Reshaping a Nanobody Against Aeropyrum Thioredoxin

The starting design was a 121-residue nanobody modelled against thioredoxin from Aeropyrum. All structures and binding effects described here were computed, and none was measured in a laboratory. Residues are numbered sequentially along each chain rather than by an antibody scheme.

Target sequence: MSLSYVKEGLAVLEDGRLIYITPEEFRQLLQGDAILAVYSKTCPHCHRDWPQLIQASKEVDVPIVMFIWGSLIGERELSAARLEMNKAGVEGTPTLVFYKEGRIVDKLVGATPWSLKVEKAREIYGGEGHHHHHH

Starting binder: QVQLVESGGGLVQAGGSLRLSCAASGFTVSNNFMYWYRQAPGKEREWVAAIFGGRGPIRYADSVKGRFTISRDNAKNTVYLQMNSLKPEDTAVYYCNVRMQDEDGNIYRYWGQGTQVTVSA

Backbone model:
């Protein structure tokens, strides 16, 4: 479903499906391994990137926790998301923020191919610490 | 239609263990957010643990991390809470909860009747 028909709010993106969540659930999910995805309904880059995020959601093993921003966003949802955006230094959309064990460890700014999103996630979450290459 | 039945509560000494079960009917536990909450006398109901959706990310309240383990058995449509190293402050009625979402995005919660856990000093 295109971003044009997606409701504003907080959600989990699982296998291309959105499950809307409360601010409490949003906070709970970000306490562990998760990707915060910050998207805006008025952002052309977000609309162009949306299919790439959907495809990536089918390949990553951690939850993709969405903030879908627009002019009708509720105050409680905005407040919860803004706290995390400020912590991560999010200045534009789309942005992915990578949490490991509740700590922000990286971000990916801008529209990017789904394969890059997955590669970044696997780098952060897929290894048992040390990487397979010692170069 | 939707029904949640908790079991496994009881009296236990501090340091002991209990395993709670939540048998669900009318929905599939693996497709929904499943929670354990508890309510001690004179206190507000508080979140304990959750399994989120089909991928099943698991989260715990800080007060129980490392002592409690939430799990599910999809074949039995049942959610469990393994409680180890119990403390008197864990004394509460424990509730299983499913939260569901309609096609308009509205959130509904269904609660079990609860099971009493009492931890003696």
């Amino acid at each position: 479903m295109s971003l044009s028909y997606v409701k504003e709010g907080l959600a989990v993106l699982e296998d291309g499906r959105l499950i809307y969540i409360t601010p409490e659930e949003f906070r709970q999910l970000l306490q562990g391994d998760a990707i915060l995805a910050v998207y805006s309904k008025t952002c052309p880059h977000c609309h162009r990137d949306w299919p790439q995020l959907i495809q990536a959601s089918k390949e990553v093993d951690v939850p993709i926790v969405m903030f879908i921003w627009g002019s009708l966003i509720g105050e409680r949802e905005l407040s919860a998301a803004r706290l995390e955006m400020n912590k991560a230094g999010v200045e534009g959309t789309p942005t992915l923020v990578f949490y490991k064990e509740g700590r922000i460890v990286d971000k990916l700014v801008g529209a990017t191919p789904w394969s890059l999103k997955v590669e970044k996630a696997r780098e952060i979450y897929g290894g048992e610490g040390h990487h397979h290459h010692h170069h | 239609q939707v029904q949640l039945v908790e079991s496994g509560g009881g009296l236990v000494q501090a340091g002991g263990s209990l395993r709670l079960s939540c048998a669900a009917s009318g929905f599939t536990v693996s497709n929904n957010f499943m929670y354990w909450y508890r309510q001690a006398p004179g206190k507000e109901r508080e979140w304990v643990a959750a399994i989120f959706g089909g991928r099943g990310p698991i989260r715990y309240a800080d007060s129980v991390k490392g002592r409690f383990t939430i799990s599910r058995d999809n074949a039995k449509n049942t959610v469990y809470l393994q409680m180890n190293s119990l403390k008197p402050e864990d004394t509460a009625v424990y509730y299983c909860n499913v939260r569901m979402q309609d096609e308009d995005g509205n959130i509904y919660r269904y609660w079990g009747q609860g099971t009493q856990v009492t931890v003696s000093a």

The binder's Phe33, in CDR1, rested on target Ile19, Ile21 and Glu25. That glutamate, on a helix, also received a hydrogen bond from binder Tyr35 and salt bridges from Arg99 and Arg109 in CDR3. The binder's CDR2 stretched from target Glu14, on a strand, to Leu29 and Pro63, while framework Trp47 lay against target Gln28. Each candidate was made by swapping binder residues in the best design so far and was compared with that design.

1. Pro57Trp replaced a CDR2 proline that lay against target Leu29 and Pro63. With this swap, the target was predicted to be held more tightly. The tryptophan covered target Asp61, Val62 and Pro63, although binder Arg55 lost its hydrogen bond to the backbone of target Ser57. The broad indole ring probably buried more of this loop than proline could. The swap was kept.

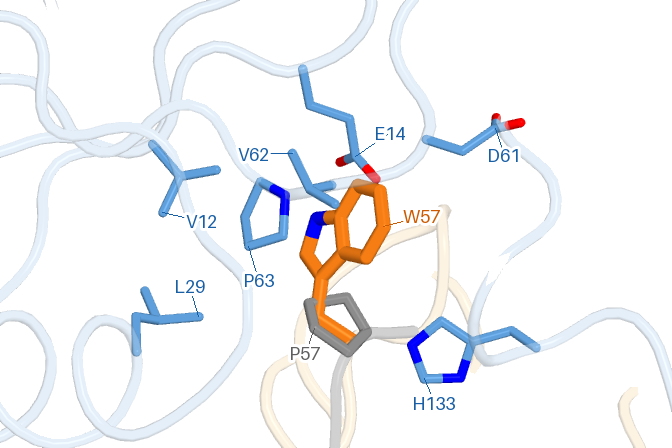
Pro57Trp near target Leu29, Asp61, Val62 and Pro63, with the old side chain gray, the new one orange and target residues blue. These views use one predicted model apiece and draw its polar contacts as dashes; only those that persist from model to model count as bonds in the text.

2. Phe52Arg + Gly53Ala altered CDR2, where the phenylalanine touched target Glu25 and Leu29 and the glycine grazed target Glu14. Under these swaps, predicted affinity fell sharply. No reliable pose emerged, and the candidate was dropped. A charged group may have been poorly suited to the leucine's nonpolar surface, but the swaps were not tested apart.

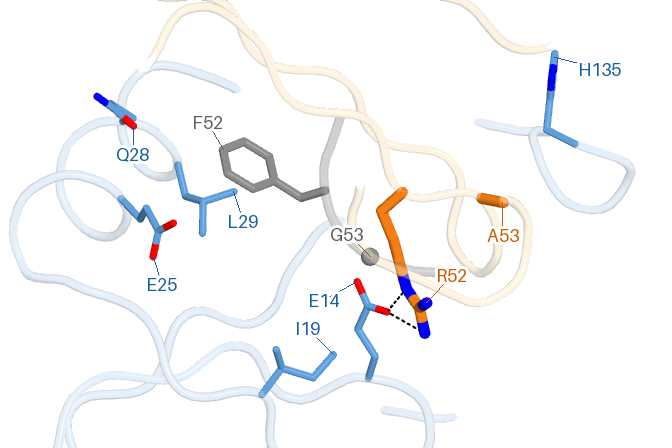
Phe52Arg + Gly53Ala near target Glu14, Glu25 and Leu29.

3. The next candidate carried Gly54Ser + Arg55Lys + Ile107Pro. Gly54 and Arg55 both hydrogen-bonded through their backbones to target Glu14. Arg55 also packed on it, formed salt bridges with target Asp15 and Asp61, and bonded to the target's Val60 backbone; Ile107 only brushed target Thr22. The combination decreased computed affinity. Ser54 added a hydrogen bond to Glu14, but Lys55 retained only the Glu14 contacts, and Pro107 remained peripheral. The added bond perhaps could not offset the lost ones, or proline strained CDR3. None was kept.

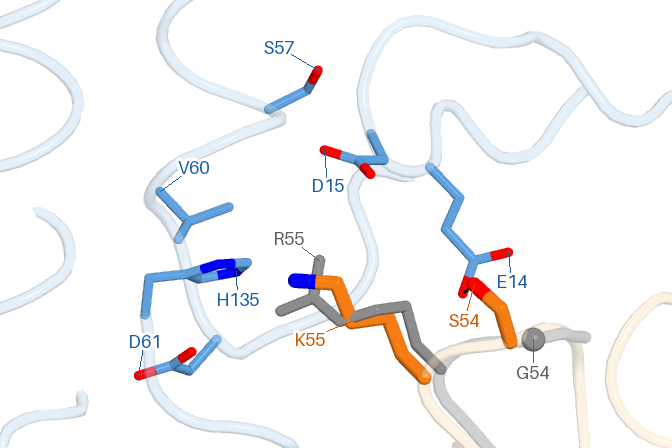
Arg55Lys and Gly54Ser near target Glu14, Asp15, Val60 and Asp61.

4. Gly54Arg + Arg55Lys + Asn106Asp changed the same CDR2 pair at target Glu14, plus a CDR3 residue with no lasting contact. Computationally, this candidate bound favorably compared with the best design so far. Arg54 formed a salt bridge with Glu14, despite approaching the like-charged target Arg17. Lys55 again kept only its Glu14 contacts, and Asp106 stayed clear. Binder Trp57 now packed on target Val12 and Glu14, and exchanged packing on target Asp61 for a hydrogen bond to its backbone. The new charge pair or the resettled ring may have helped, and all three swaps were carried forward.

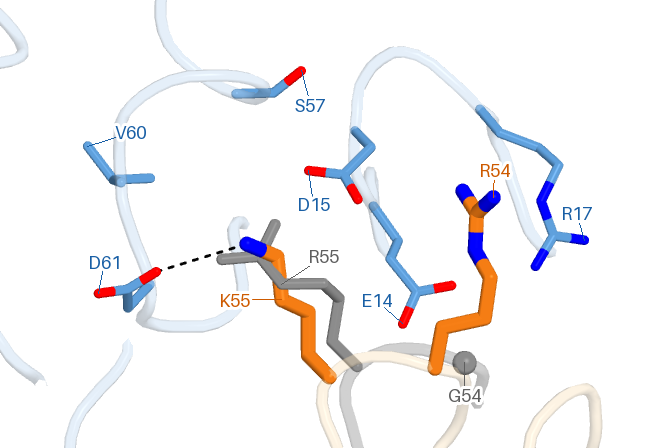
Arg55Lys and Gly54Arg near target Glu14, Asp15, Arg17 and Asp61.

5. Arg99Leu + Arg109Asn replaced both CDR3 arginines paired with target Glu25; Arg99 also bonded to the backbone of target Tyr20. The target was expected to be held far more weakly, and no dependable pose was found. Neither replacement carried a positive charge, which probably left the glutamate poorly compensated. The candidate was discarded.

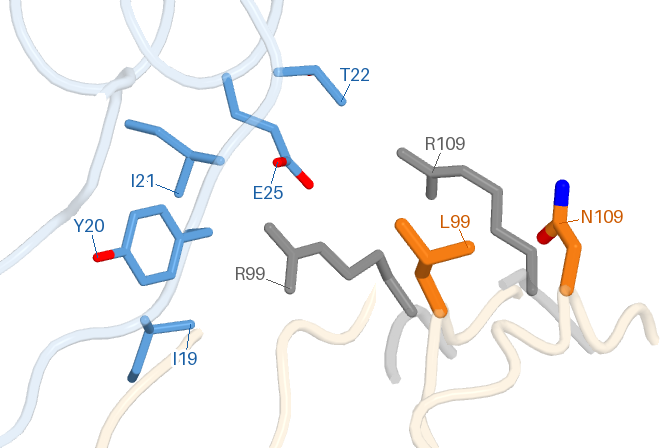
Arg99Leu + Arg109Asn, laid onto the earlier design's pose, near target Tyr20 and Glu25.

6. In Arg59His + Asp104Gly, the outgoing CDR2 arginine had bonded to the backbones of target Gln28, Leu29 and Asp33 and packed on Gln28, Leu29 and Gly32. The aspartate had scarcely reached target Lys7. Modelled affinity dropped steeply, and the binder could not be placed with confidence. Histidine probably lacked the reach and the donors to serve several carbonyls at a helix end, though the glycine may have contributed. Neither swap was kept.

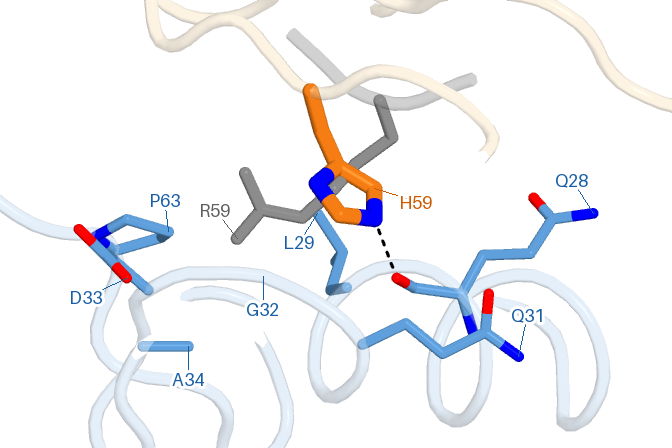
Arg59His near target Gln28, Leu29, Gly32 and Asp33.

7. Arg54Lys + Arg59His combined that histidine with a swap of the arginine paired with target Glu14. These changes greatly decreased predicted affinity and were rejected. Again the pose was uncertain. Since lysine preserved the charge at 54, suspicion fell on Arg59His, shared with the previous candidate but never tested alone.

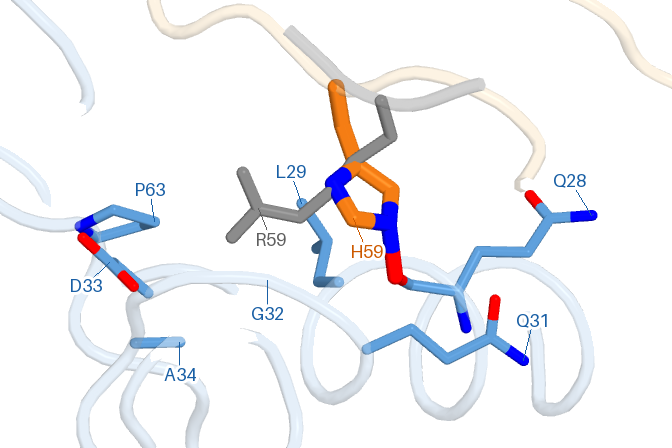
Arg59His beside target Gln28, Leu29, Gln31 and Asp33.

8. Phe52Tyr + Gly53Met enlarged the residue resting on target Leu29 and its neighbor, which grazed target Glu14. In the model, this candidate bound much less favorably than the best design so far. Tyr52 left Leu29 for target Ile19 and Glu14, hydrogen-bonding to the latter, while Met53 found no steady partner. Binder Phe33 moved from target Ile21 and Glu25 to Leu29, and Arg54 lost its backbone bond. The hydroxyl or the methionine's bulk may have disturbed the fit, and both were set aside.

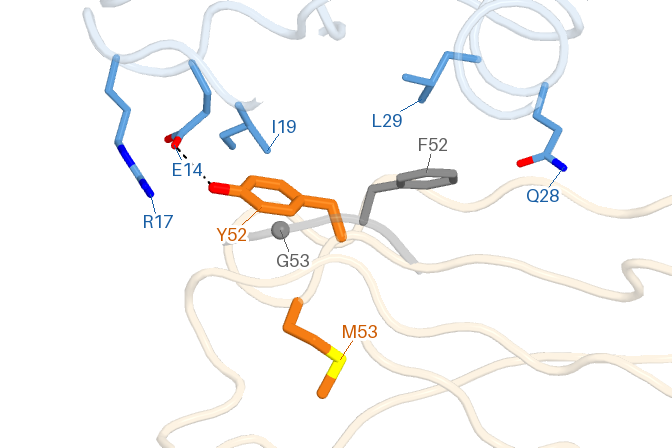
Phe52Tyr + Gly53Met near target Glu14, Ile19 and Leu29.

9. Arg99Gly removed just the side chain linking target Glu25 and the Tyr20 backbone. The target was predicted to be held much more weakly. The glycine hardly reached target Ile19, and the binder shifted: Phe33 left target Ile21 and Glu25, and binder Tyr37 replaced Tyr35 in bonding to Glu25. This single swap suggested that the arginine fixed the whole pose, and Arg99 stayed.

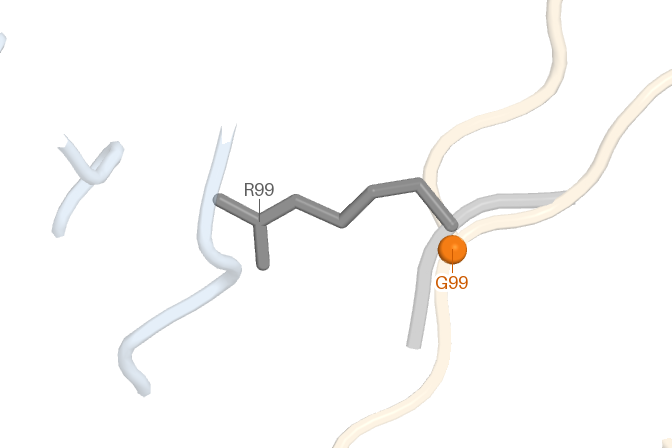
Arg99Gly, with the old binder laid onto the new pose and no target residue close enough to be drawn.

10. Tyr35Arg + Gly105Lys replaced the tyrosine that packed on and hydrogen-bonded to target Glu25, and a glycine just touching target Lys7. Computed affinity moved far downward. Arg35 made a salt bridge with Glu25 and Lys105 packed on Lys7, but the pose shifted, costing binder Arg54 its salt bridge and Trp57 its packing on target Val12 and Glu14. A third arginine may have crowded Glu25, or the lysines may have repelled each other. The pair was dropped.

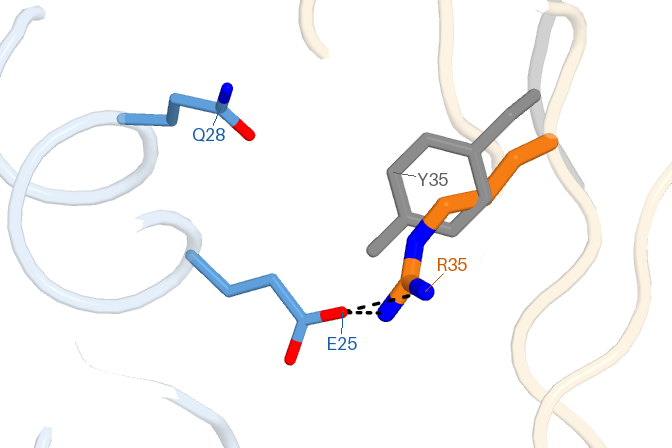
Tyr35Arg near target Glu25 and Gln28.

11. Asn31Glu + Phe33Trp changed a CDR1 residue without steady contacts and the ring lying on target Ile19, Ile21 and Glu25. The swaps decreased predicted affinity and were not kept. Trp33 preserved those contacts and added target Val12, while Glu31 stayed free. Binder Lys55 gained a bond to the target's Val60 backbone, and Arg54 lost its salt bridge. The contacts did not clearly explain the decline.

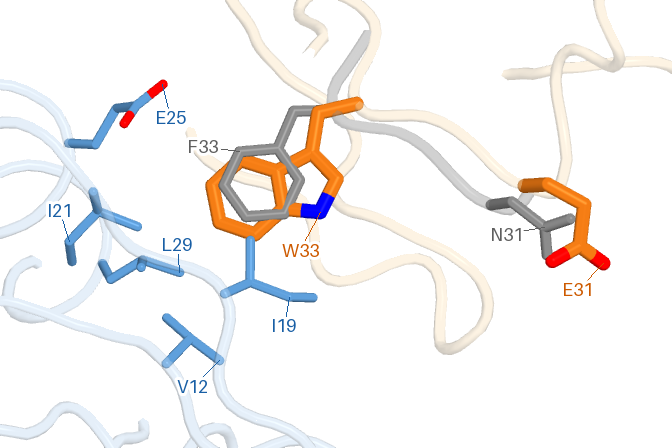
Phe33Trp and Asn31Glu near target Val12, Ile19, Ile21 and Glu25.

12. Phe52Asn exchanged only the ring on target Leu29. Computationally, the candidate bound unfavorably compared with the best design so far. Asparagine barely reached the leucine, and binder Arg54 and Lys55 changed as in the previous candidate. A small polar side chain probably could not replace the hydrophobic packing, so Phe52 remained.

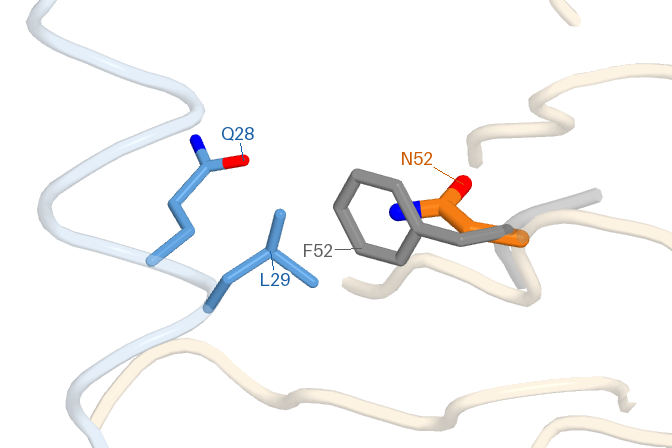
Phe52Asn near target Gln28 and Leu29.

13. Asn31Tyr + Lys55Arg + Trp57Tyr altered the free CDR1 position, the lysine on target Glu14, and the tryptophan spanning target Val12, Glu14 and Asp61 to Pro63. The modelled hold on the target weakened. Arg55 regained its bonds to target Asp15, Val60 and Asp61, but Tyr57 lost Val12 and the Asp61 backbone bond, Arg54 lost its salt bridge, and Tyr31 found no partner. The smaller ring plausibly cost more than the arginine recovered. The candidate was discarded.

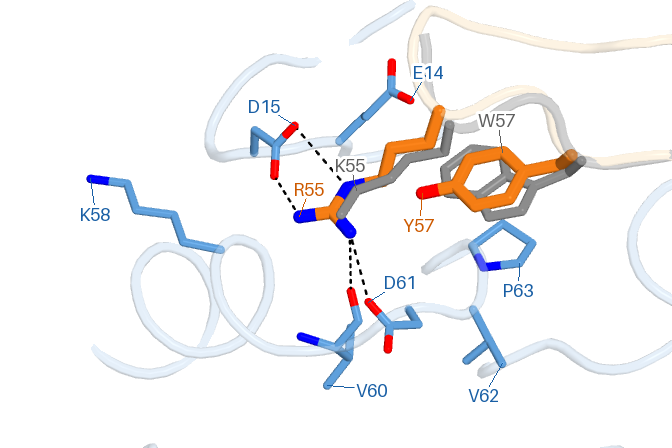
Trp57Tyr and Lys55Arg near target Glu14, Asp15, Asp61, Val62 and Pro63.

14. Gly53Ala + Gln101Trp replaced the glycine grazing target Glu14 and a CDR3 glutamine that packed on target Tyr20 and bonded to its backbone. Under these swaps, predicted affinity rose. Trp101 settled on target Ile19 instead, and Ala53 lightly touched Glu14 and Ile19. Binder Lys55 gained the Val60 backbone bond, while Tyr35 lost its packing on target Glu25 and Arg54 its salt bridge, which thus appeared dispensable. Covering the isoleucine probably helped, though neither swap was isolated. Both were kept, and alanine's acceptance here pointed to Phe52Arg as the likelier problem in candidate 2.

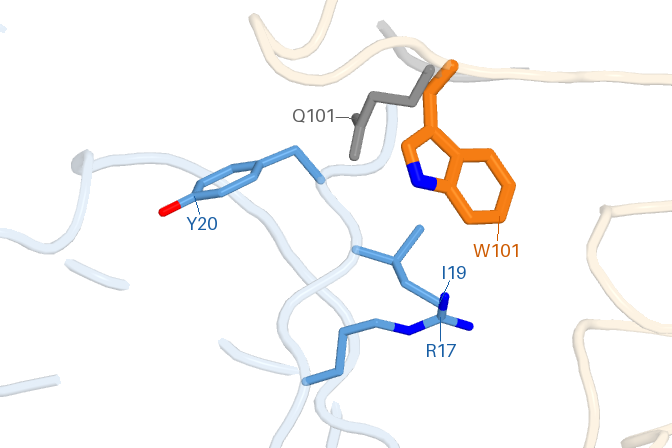
Gln101Trp near target Arg17, Ile19 and Tyr20.

15. Arg99Ser put a short polar residue in place of the arginine bridging target Tyr20 and Glu25. The swap greatly decreased computed affinity. Serine hydrogen-bonded to Glu25 but supplied neither the salt bridge nor the Tyr20 bond, suggesting that length and charge mattered beyond polarity. It was rejected.

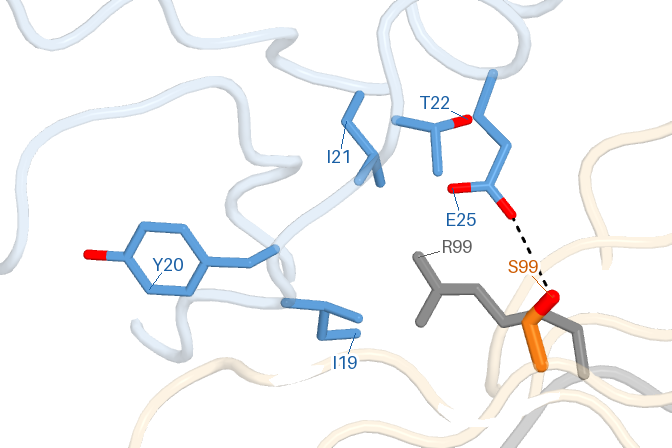
Arg99Ser near target Tyr20 and Glu25.

16. Lys55Arg + Arg99Thr + Arg109His changed the lysine contacting target Glu14 and Val60, along with both arginines on target Glu25. This candidate was predicted to bind far less favorably than the best design so far and was dropped. No trustworthy pose resulted. Earlier designs had accommodated Arg55, so the lost charges at Glu25 were the likelier cause.

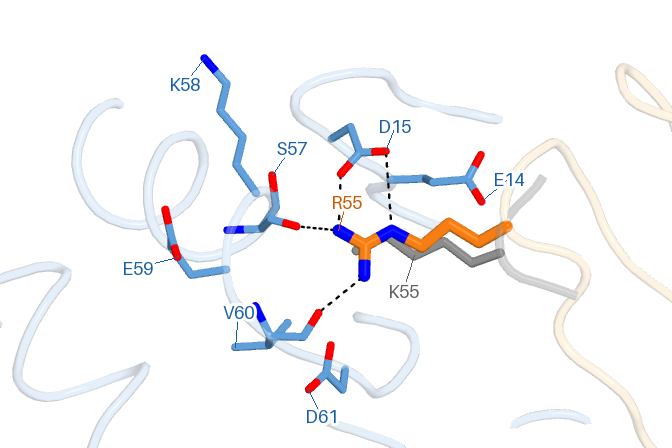
Lys55Arg near target Glu14, Asp15, Val60 and Asp61.

17. Arg54Asp + Trp57Leu replaced the arginine whose backbone bonded to target Glu14 and the tryptophan reaching from target Val12 to Pro63. The target was expected to be held far more weakly, and the pose was unresolved. Aspartate may have been repelled by Glu14, while leucine offered less surface and no side-chain hydrogen bond. Neither was adopted.

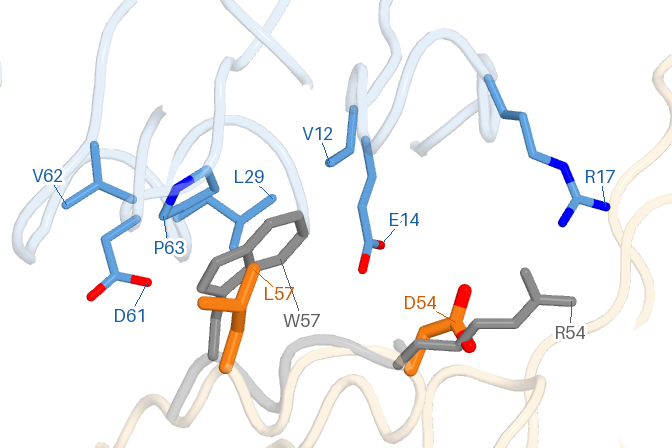
Trp57Leu and Arg54Asp near target Val12, Glu14, Asp61 and Pro63.

18. Arg54Gln + Arg99His exchanged one arginine at target Glu14 and another at target Tyr20 and Glu25. Predicted affinity fell markedly. Gln54 kept the backbone bond, but His99 managed only a hydrogen bond to Glu25, and binder Trp57 lost its Val12 and Glu14 packing and its Asp61 backbone bond. The result fitted the inferred need for arginine at 99, although Gln54 may have contributed. The candidate was set aside.

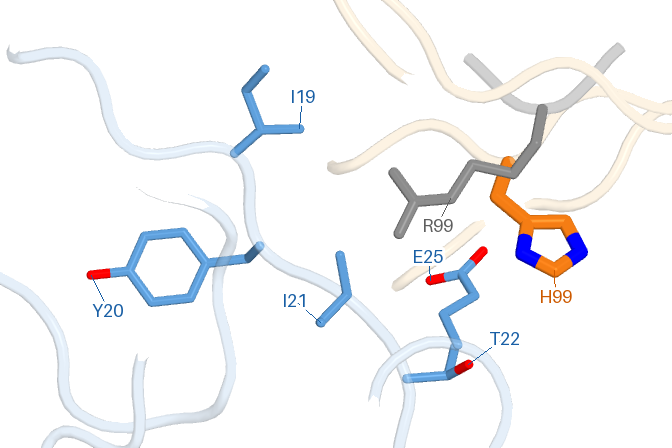
Arg99His near target Tyr20, Ile21 and Glu25.

The best design overall was candidate 14, carrying Gly53Ala + Gly54Arg + Arg55Lys + Pro57Trp + Gln101Trp + Asn106Asp. It had a confidently modelled interface and was predicted to bind far better than the starting design.

Final binder: QVQLVESGGGLVQAGGSLRLSCAASGFTVSNNFMYWYRQAPGKEREWVAAIFARKGWIRYADSVKGRFTISRDNAKNTVYLQMNSLKPEDTAVYYCNVRMWDEDGDIYRYWGQGTQVTVSA

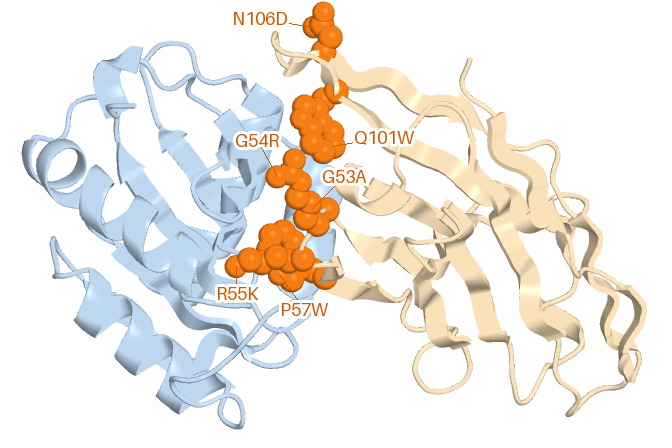
The whole final complex, with the target pale blue, the binder pale orange and side chains that differ from the start shown as orange spheres.

The predictions favored long, positive side chains at two sites. Binder Arg99 linked target Glu25 to the Tyr20 backbone, supported at Glu25 by Tyr35 and Arg109, and every candidate replacing it fared much worse. Binder Arg59 served the backbones of target Gln28, Leu29 and Asp33, although the evidence for it came only from combined swaps.

Around these anchors, the predictions favored aromatic cover: tryptophan at 57 across target Val12, Glu14, Val62 and Pro63, phenylalanine at 52 on target Leu29, and, less certainly, Phe33 and Trp101 over target Ile19. Near target Glu14, they favored a small residue at 53 and backbone hydrogen bonds from 54 and 55, without requiring a salt bridge. They argued against shortening the anchoring arginines or putting polar groups at 52 and, more tentatively, against an acid at 54, a smaller residue at 57 or another arginine crowding target Glu25.